Designing a minibinder against a putative glutaredoxin

How does a small helical protein grip a surface rich in arginine and lysine, interspersed with aspartate, serine and threonine? Such groups are comfortable in water, so a binder that covers them must repay the water it displaces with well-placed partners. That is the problem posed by our target, a putative glutaredoxin family protein from Gammaproteobacteria. All structures and outcomes here are computed, and none has been tested experimentally.

The target sequence: MIRIYGIASCDTCRKARQWLTSAGIEHAWIDLRTDGITRERLEQWREVLGDAALINKRSKTWRDFDTKQRQATEADPLPVLVDHPTLIKRPILETPTTTLAGFSAARYEAALAGAD

The starting binder, 67 residues long: GPPPESDYTEQEGRDELDEQAYKMGFSDETIILIKARARRRAARLGISLYAFLHDPEFEADVRALLQ

Predicted complex (target, then binder):
């Protein structure tokens, strides 16, 4: 099963979902704000992607954090990401073999080749 | 505070407004409309989304979008 995670109102997430539908690719949508996300799932993504690809430091949430909050996040991100989904780079595409952060038609095509 | 305009993308502006509207309790569908309206109003005023969202001159305009 192919899963895409993100925020329903996010422009990039909406583009990715439309691309998957237009390509005829069956997938499940998970909304990080309303459905939540487990620490265990985030740990799996962190292991594949690394912190730089997982944590959205350009969000308003990150900009509003004080120094102590930012340091705490860098020291132990997973609890903070569970509580603050906008800090998770989005969308996350999860396939049986790979995990991608962000949307690119070229990257999705490469990851999903033969997934009819 | 907001980042300098030189380090601010239009996508970041739309994300900022999304987060603000979400905290105010708007649905995802309404947030999409609010973001589209903000972009259109900034364009009609001949200003960047950054200026629309952060310049005090437009505070009332932004507040009206969030009504």
């Amino acid at each position: 099963m192919i899963r895409i995670y993100g925020i329903a109102s996010c422009d990039t997430c909406r583009k990715a979902r439309q691309w998957l539908t237009s390509a005829g690719i069956e997938h499940a949508w998970i909304d990080l704000r309303t459905d939540g996300i487990t620490r265990e799932r985030l740990e799996q993504w962190r292991e594949v992607l690394g912190d730089a690809a997982l944590i959205n430091k350009r969000s308003k949430t990150w900009r509003d954090f004080d120094t102590k909050q930012r340091q705490a996040t860098e020291a132990d991100p997973l609890p903070v990401l569970v509580d603050h989904p906008t800090l998770i780079k989005r969308p996350i595409l999860e396939t049986p073999t790979t995990t991608l952060a962000g949307f690119s038609a070229a990257r999705y095509e490469a990851a999903l080749a033969g997934a009819d | 505070g907001p980042p300098p305009e030189s380090d601010y993308t239009e996508q970041e502006g739309r994300d900022e407004l999304d987060e603000q509207a979400y905290k105010m309790g708007f649905s995802d569908e309404t947030i999409i409309l609010i973001k589209a309206r903000a972009r259109r109003r900034a364009a009609r005023l001949g200003i960047s989304l950054y200026a629309f969202l952060h310049d005090p001159e437009f505070e009332a305009d932004v507040r009206a979008l969030l009504q």

The binder meets the target through its opening loop and first two helices. Each design makes a replacement in the incumbent, the best binder so far, and is compared with it.

1. Does D28->Y leave the binder's affinity intact? No, predicted affinity drops sharply. D28, in the second helix, rests against target A8 and forms a salt bridge with target R33, despite the like charge of target D31 nearby. With tyrosine, no reliable bound arrangement emerges. Lost charge or added bulk could be responsible.

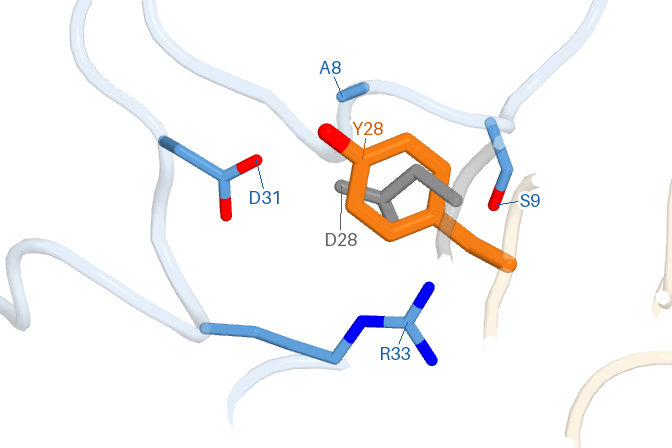
D28->Y laid onto the earlier design's pose near target A8, S9, D31 and R33, with the old side chain gray, the new one orange and target residues blue. Dashes in these pictures mark polar contacts in a single prediction; the description keeps to bonds found in a majority of the models.

2. Would the E16->F design bind better or worse than the incumbent? Far worse, by prediction. E16, in the first helix, lies against target K60 and pairs with target R63. Phenylalanine leaves the binder's placement uncertain, perhaps because a rigid, uncharged ring suits these basic neighbours poorly.

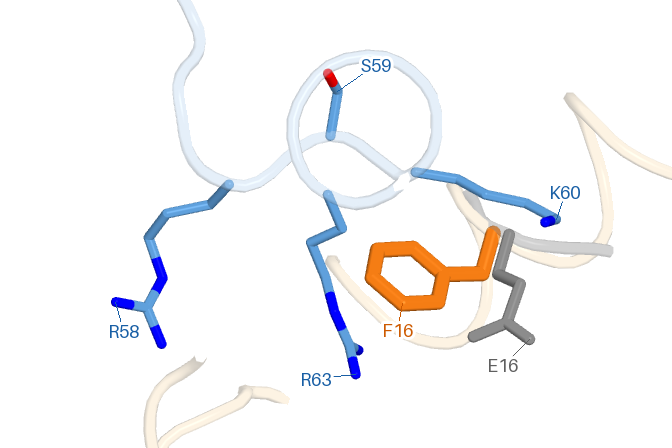
E16->F with target R58, S59, K60 and R63.

3. In which direction does E16->Y move binding? Steeply downward, in the prediction. Tyrosine offers a hydroxyl, but again no convincing complex forms. The shared result suggests that a polar tip cannot make a ring stand in for flexible glutamate beside target K60 and R63.

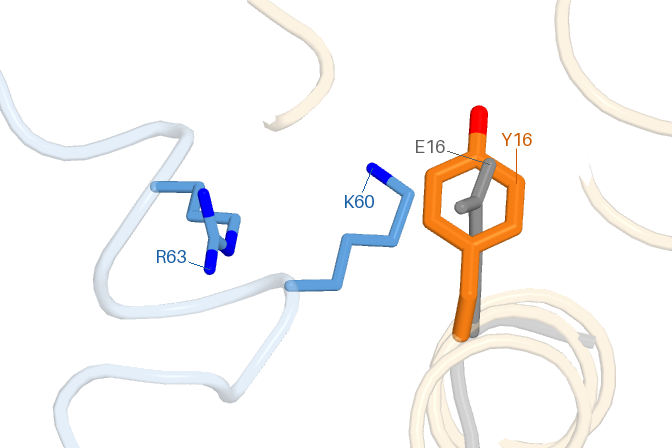
E16->Y with target K60 and R63.

4. Does G13->L help or harm? It helps predicted binding greatly, and this design becomes the incumbent. Neither residue at this first-helix position keeps contact with the target. Elsewhere, binder Y8 gains packing and a hydrogen bond with target R63, and binder Q11 gains a hydrogen bond to target D11. Leucine favors a helix much more than glycine does, so it may steady the segment presenting them.

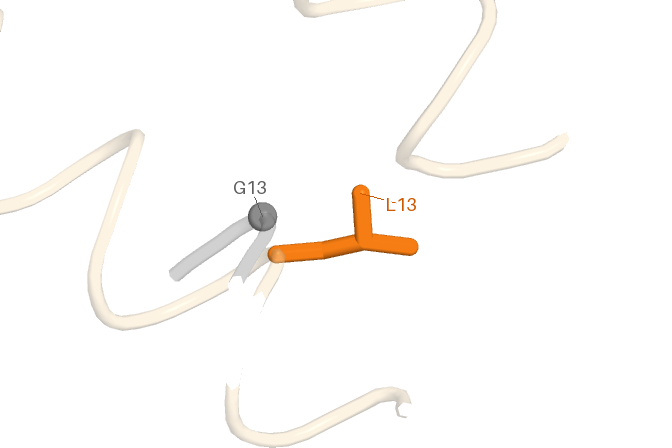
G13->L, with no target residue close enough to be drawn.

5. Does Q11->Y strengthen binding? No, modelled binding gets much weaker. In the first helix, Q11 both touches target D11 and hydrogen-bonds to it. Tyrosine keeps the touch but loses the bond, suggesting that glutamine's amide is better placed to donate to that carboxylate.

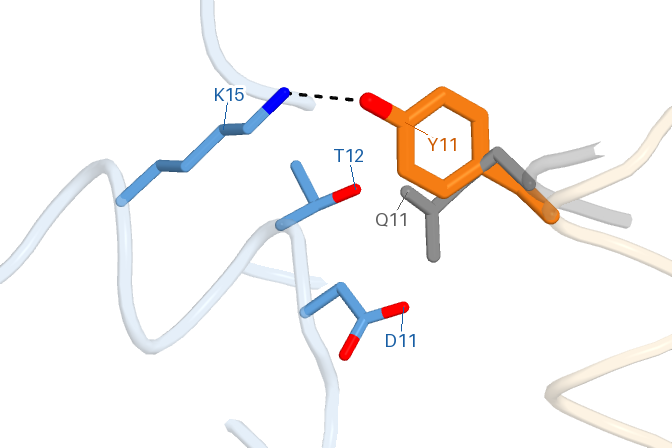
Q11->Y with target D11, T12 and K15.

6. Does affinity survive E12->T intact? No, computed affinity falls a long way. E12, in the first helix, forms a salt bridge with target R58, whereas the threonine design finds no dependable position. Threonine lacks the charge and its branching is less friendly to helices; either could matter.

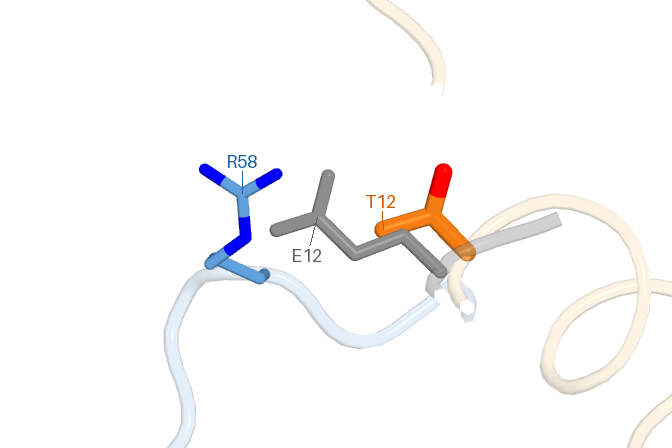
E12->T with target R58.

7. Would I31->A bind better or worse than the incumbent? Much worse is the prediction. I31, in the second helix, sits against target S9, which alanine only grazes. Binder D18 picks up contact with S9 but loses its salt bridge to target R33. Although binder D15 also escapes the like charge of target D11, the trade is poor, suggesting that isoleucine's bulk helps seat the interface.

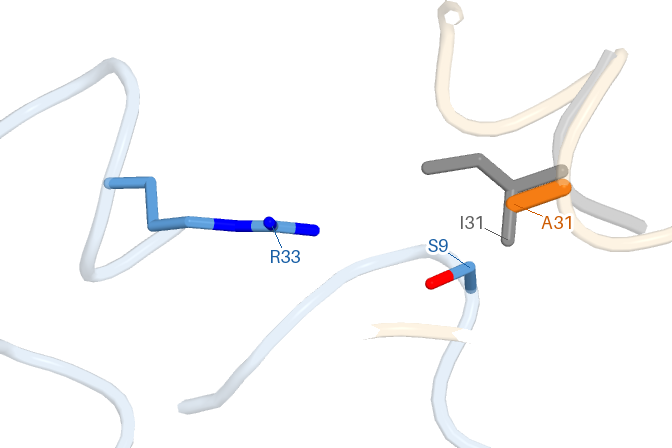
I31->A with target S9 and R33.

8. Which way does binding go with E19->Y? Predicted binding goes far down. From the first helix, E19 hydrogen-bonds to the backbone of target K60 and T61 and to the side chains of T61 and T86, while nestling against K60 and T86. Tyrosine retains only the packing against K60, and binder Q20 loses its own contact there. A ring apparently cannot replace a carboxylate among these donors.

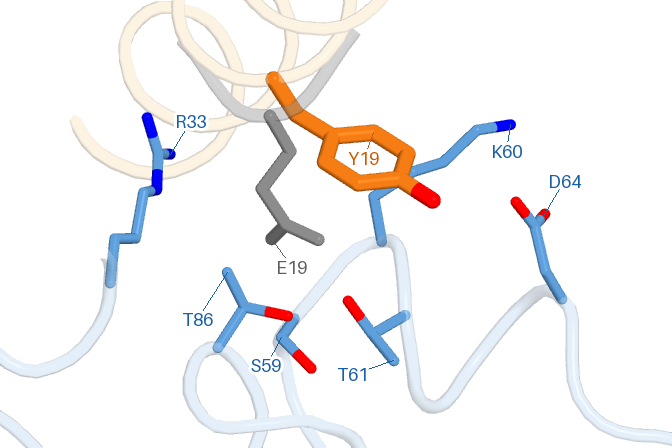
E19->Y with target R33, S59, K60, T61, D64 and T86.

9. Is E12->D a help or a harm? It helps predicted binding, and joins L13 in the new incumbent. Aspartate keeps the salt bridge with target R58 and adds packing against it, so the shorter acid may fit more snugly. The gain comes despite losing binder Y8's hydrogen bond and E16's salt bridge to target R63, along with binder Q11's packing against target D11.

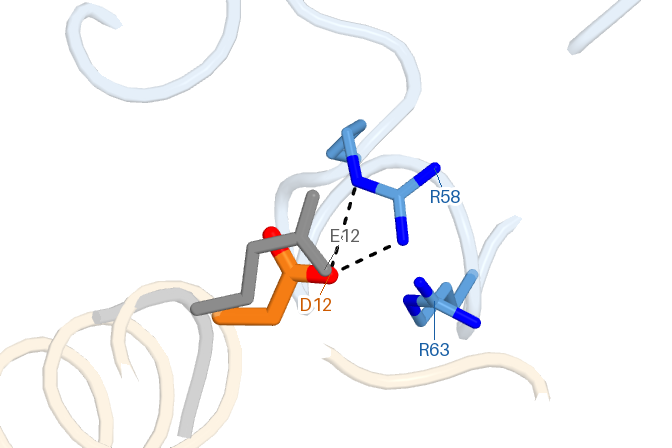
E12->D with target R58 and R63.

10. Does A51->D strengthen binding? No, binding is expected to weaken greatly. Neither residue at this third-helix position holds a target contact. Binder E19 loses its hydrogen bond to target T86, while binder D7 gains a backbone hydrogen bond with target R63 and binder Q11 regains packing against target D11. These shifts hardly explain so large a loss; the new charge may disturb the binder's fold.

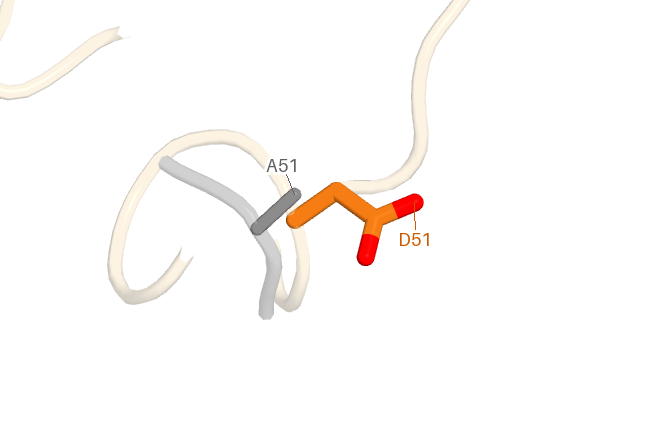
A51->D, with no target residue close enough to be drawn.

11. Does E29->A leave affinity intact? Yes, predicted affinity is about the same, and the incumbent stays. Although it adjoins D28 in the second helix, position 29 makes no lasting target contact with either side chain, which probably explains why its charge is dispensable.

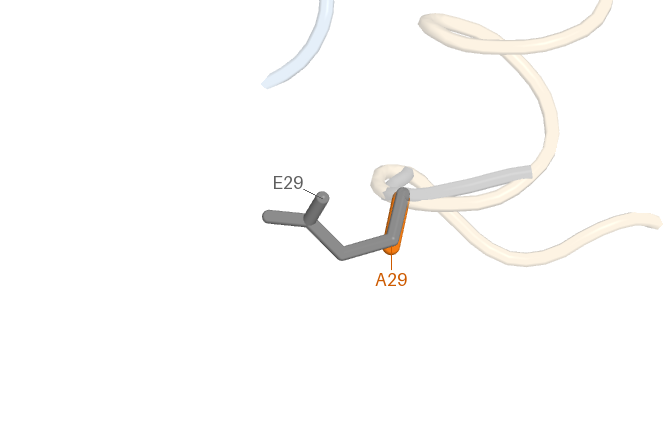
E29->A, with no target residue close enough to be drawn.

12. Would E19->M bind better or worse than the incumbent? Far worse, as modelled, with no trustworthy placement on the target. Methionine has roughly glutamate's reach and flexibility, but is a poor hydrogen-bond acceptor. Reach alone seems insufficient where target K60, T61 and T86 offer donors.

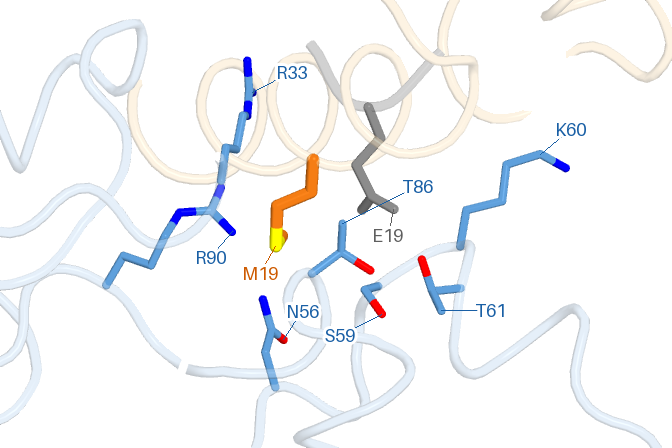
E19->M with target R33, N56, S59, K60, T61, T86 and R90.

13. In which direction does E19->D shift binding? Downward: predicted binding deteriorates. Aspartate keeps the charge but loses glutamate's hydrogen bonds, merely brushing target R33, K60, T61 and T86. A salt bridge gained between binder D28 and target R33 does not compensate. Taken with tyrosine and methionine, this suggests the position needs both the carboxylate and the length to deliver it.

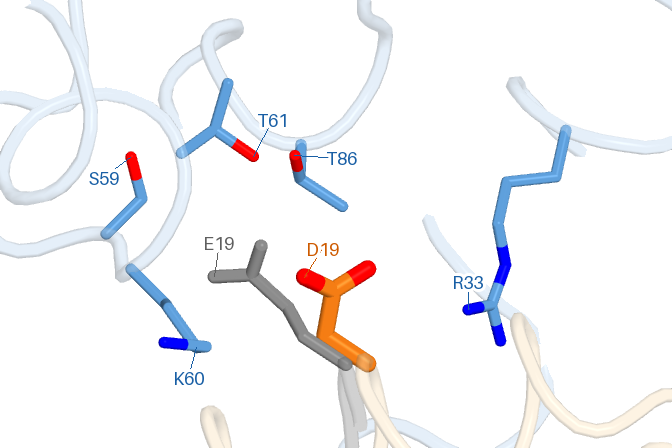
E19->D with target R33, S59, K60, T61 and T86.

14. Does I32->Q help or harm? It harms computed binding severely. I32, in the second helix, presses against target S9 and R14. Glutamine keeps the contact with target R14 and exchanges packing against S9 for a hydrogen bond to its backbone. That bond may not repay the cost of stripping water from an amide and surrendering nonpolar contact.

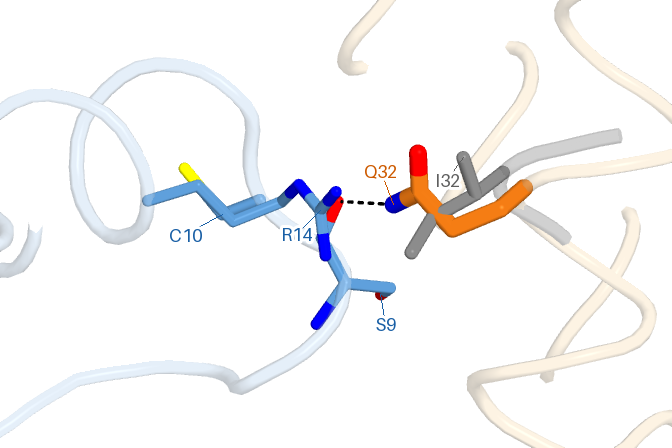
I32->Q with target S9, C10 and R14.

15. Does Q20->R strengthen binding? No, predicted binding stays about the same, and the incumbent keeps Q20. Both side chains lean on target K60 from the first helix. Arginine may be tolerated beside lysine because it can turn its charge toward water.

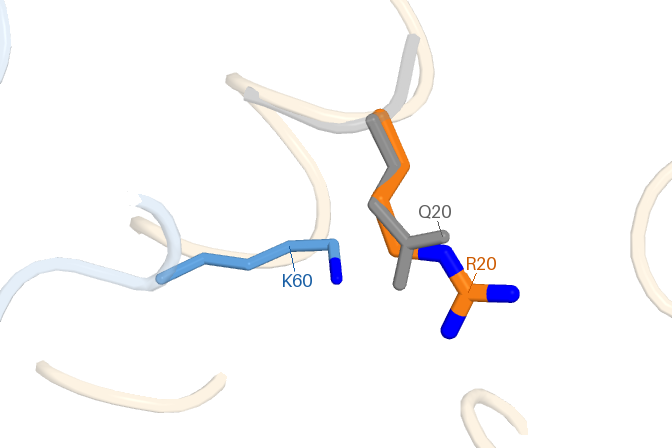
Q20->R with target K60.

16. Does Y22->E leave affinity intact? No, modelled affinity drops heavily. Y22, in the first helix, lies against target R33. Glutamate keeps that contact without forming a salt bridge, and binder D15 loses its bridge to target R90. A broad aromatic face may suit R33 better than another acid, especially as binder D18 already pairs with it.

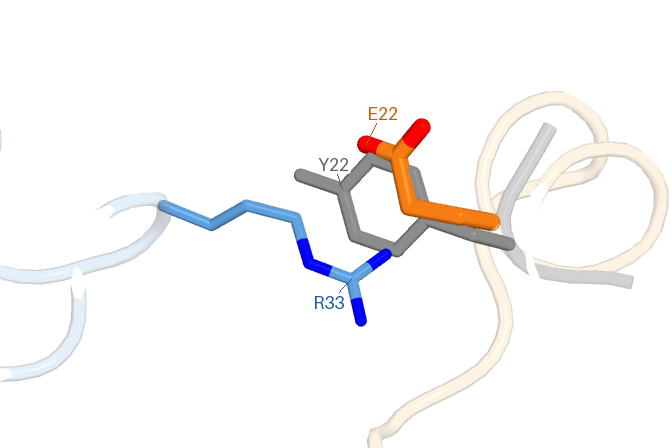
Y22->E with target R33.

The best binder overall is design 9, carrying E12->D + G13->L, and it is predicted to bind far better than the start.

Its sequence: GPPPESDYTEQDLRDELDEQAYKMGFSDETIILIKARARRRAARLGISLYAFLHDPEFEADVRALLQ

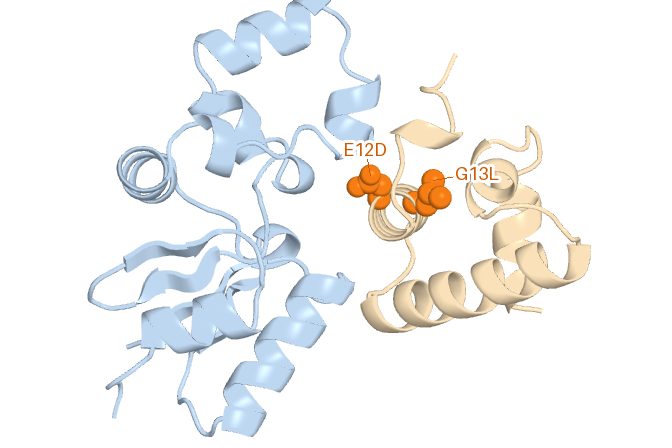
The whole final complex, with the target pale blue, the binder pale orange and the side chains from E12->D + G13->L as orange spheres.

What, then, does this target want? The predictions favor acids of particular lengths on the first helix: glutamate at 19 to reach target K60, T61 and T86, and aspartate at 12 against target R58. They favor glutamine at 11 for target D11, tyrosine at 22 for target R33, and glutamate over a ring at 16. Leucine is preferred to glycine at 13, probably for helix support. On the second helix, they favor bulky nonpolar side chains at 31 and 32 around target S9, and aspartate over tyrosine at 28.

The modelled interface also pairs binder R14 and K35 with target D11, binder D15 with target R90, and binder D18 with target R33, though no replacement tests these positions. Arginine at 20 and alanine at 29 make little predicted difference. The predictions argue against putting rings in place of the polar contacts at 11, 16, 19 and 28, removing the charge at 12, shrinking 31, making 32 polar, or introducing an acid at 22 or 51. Even on this basic surface, negative charge appears useful only where its position and reach fit a partner.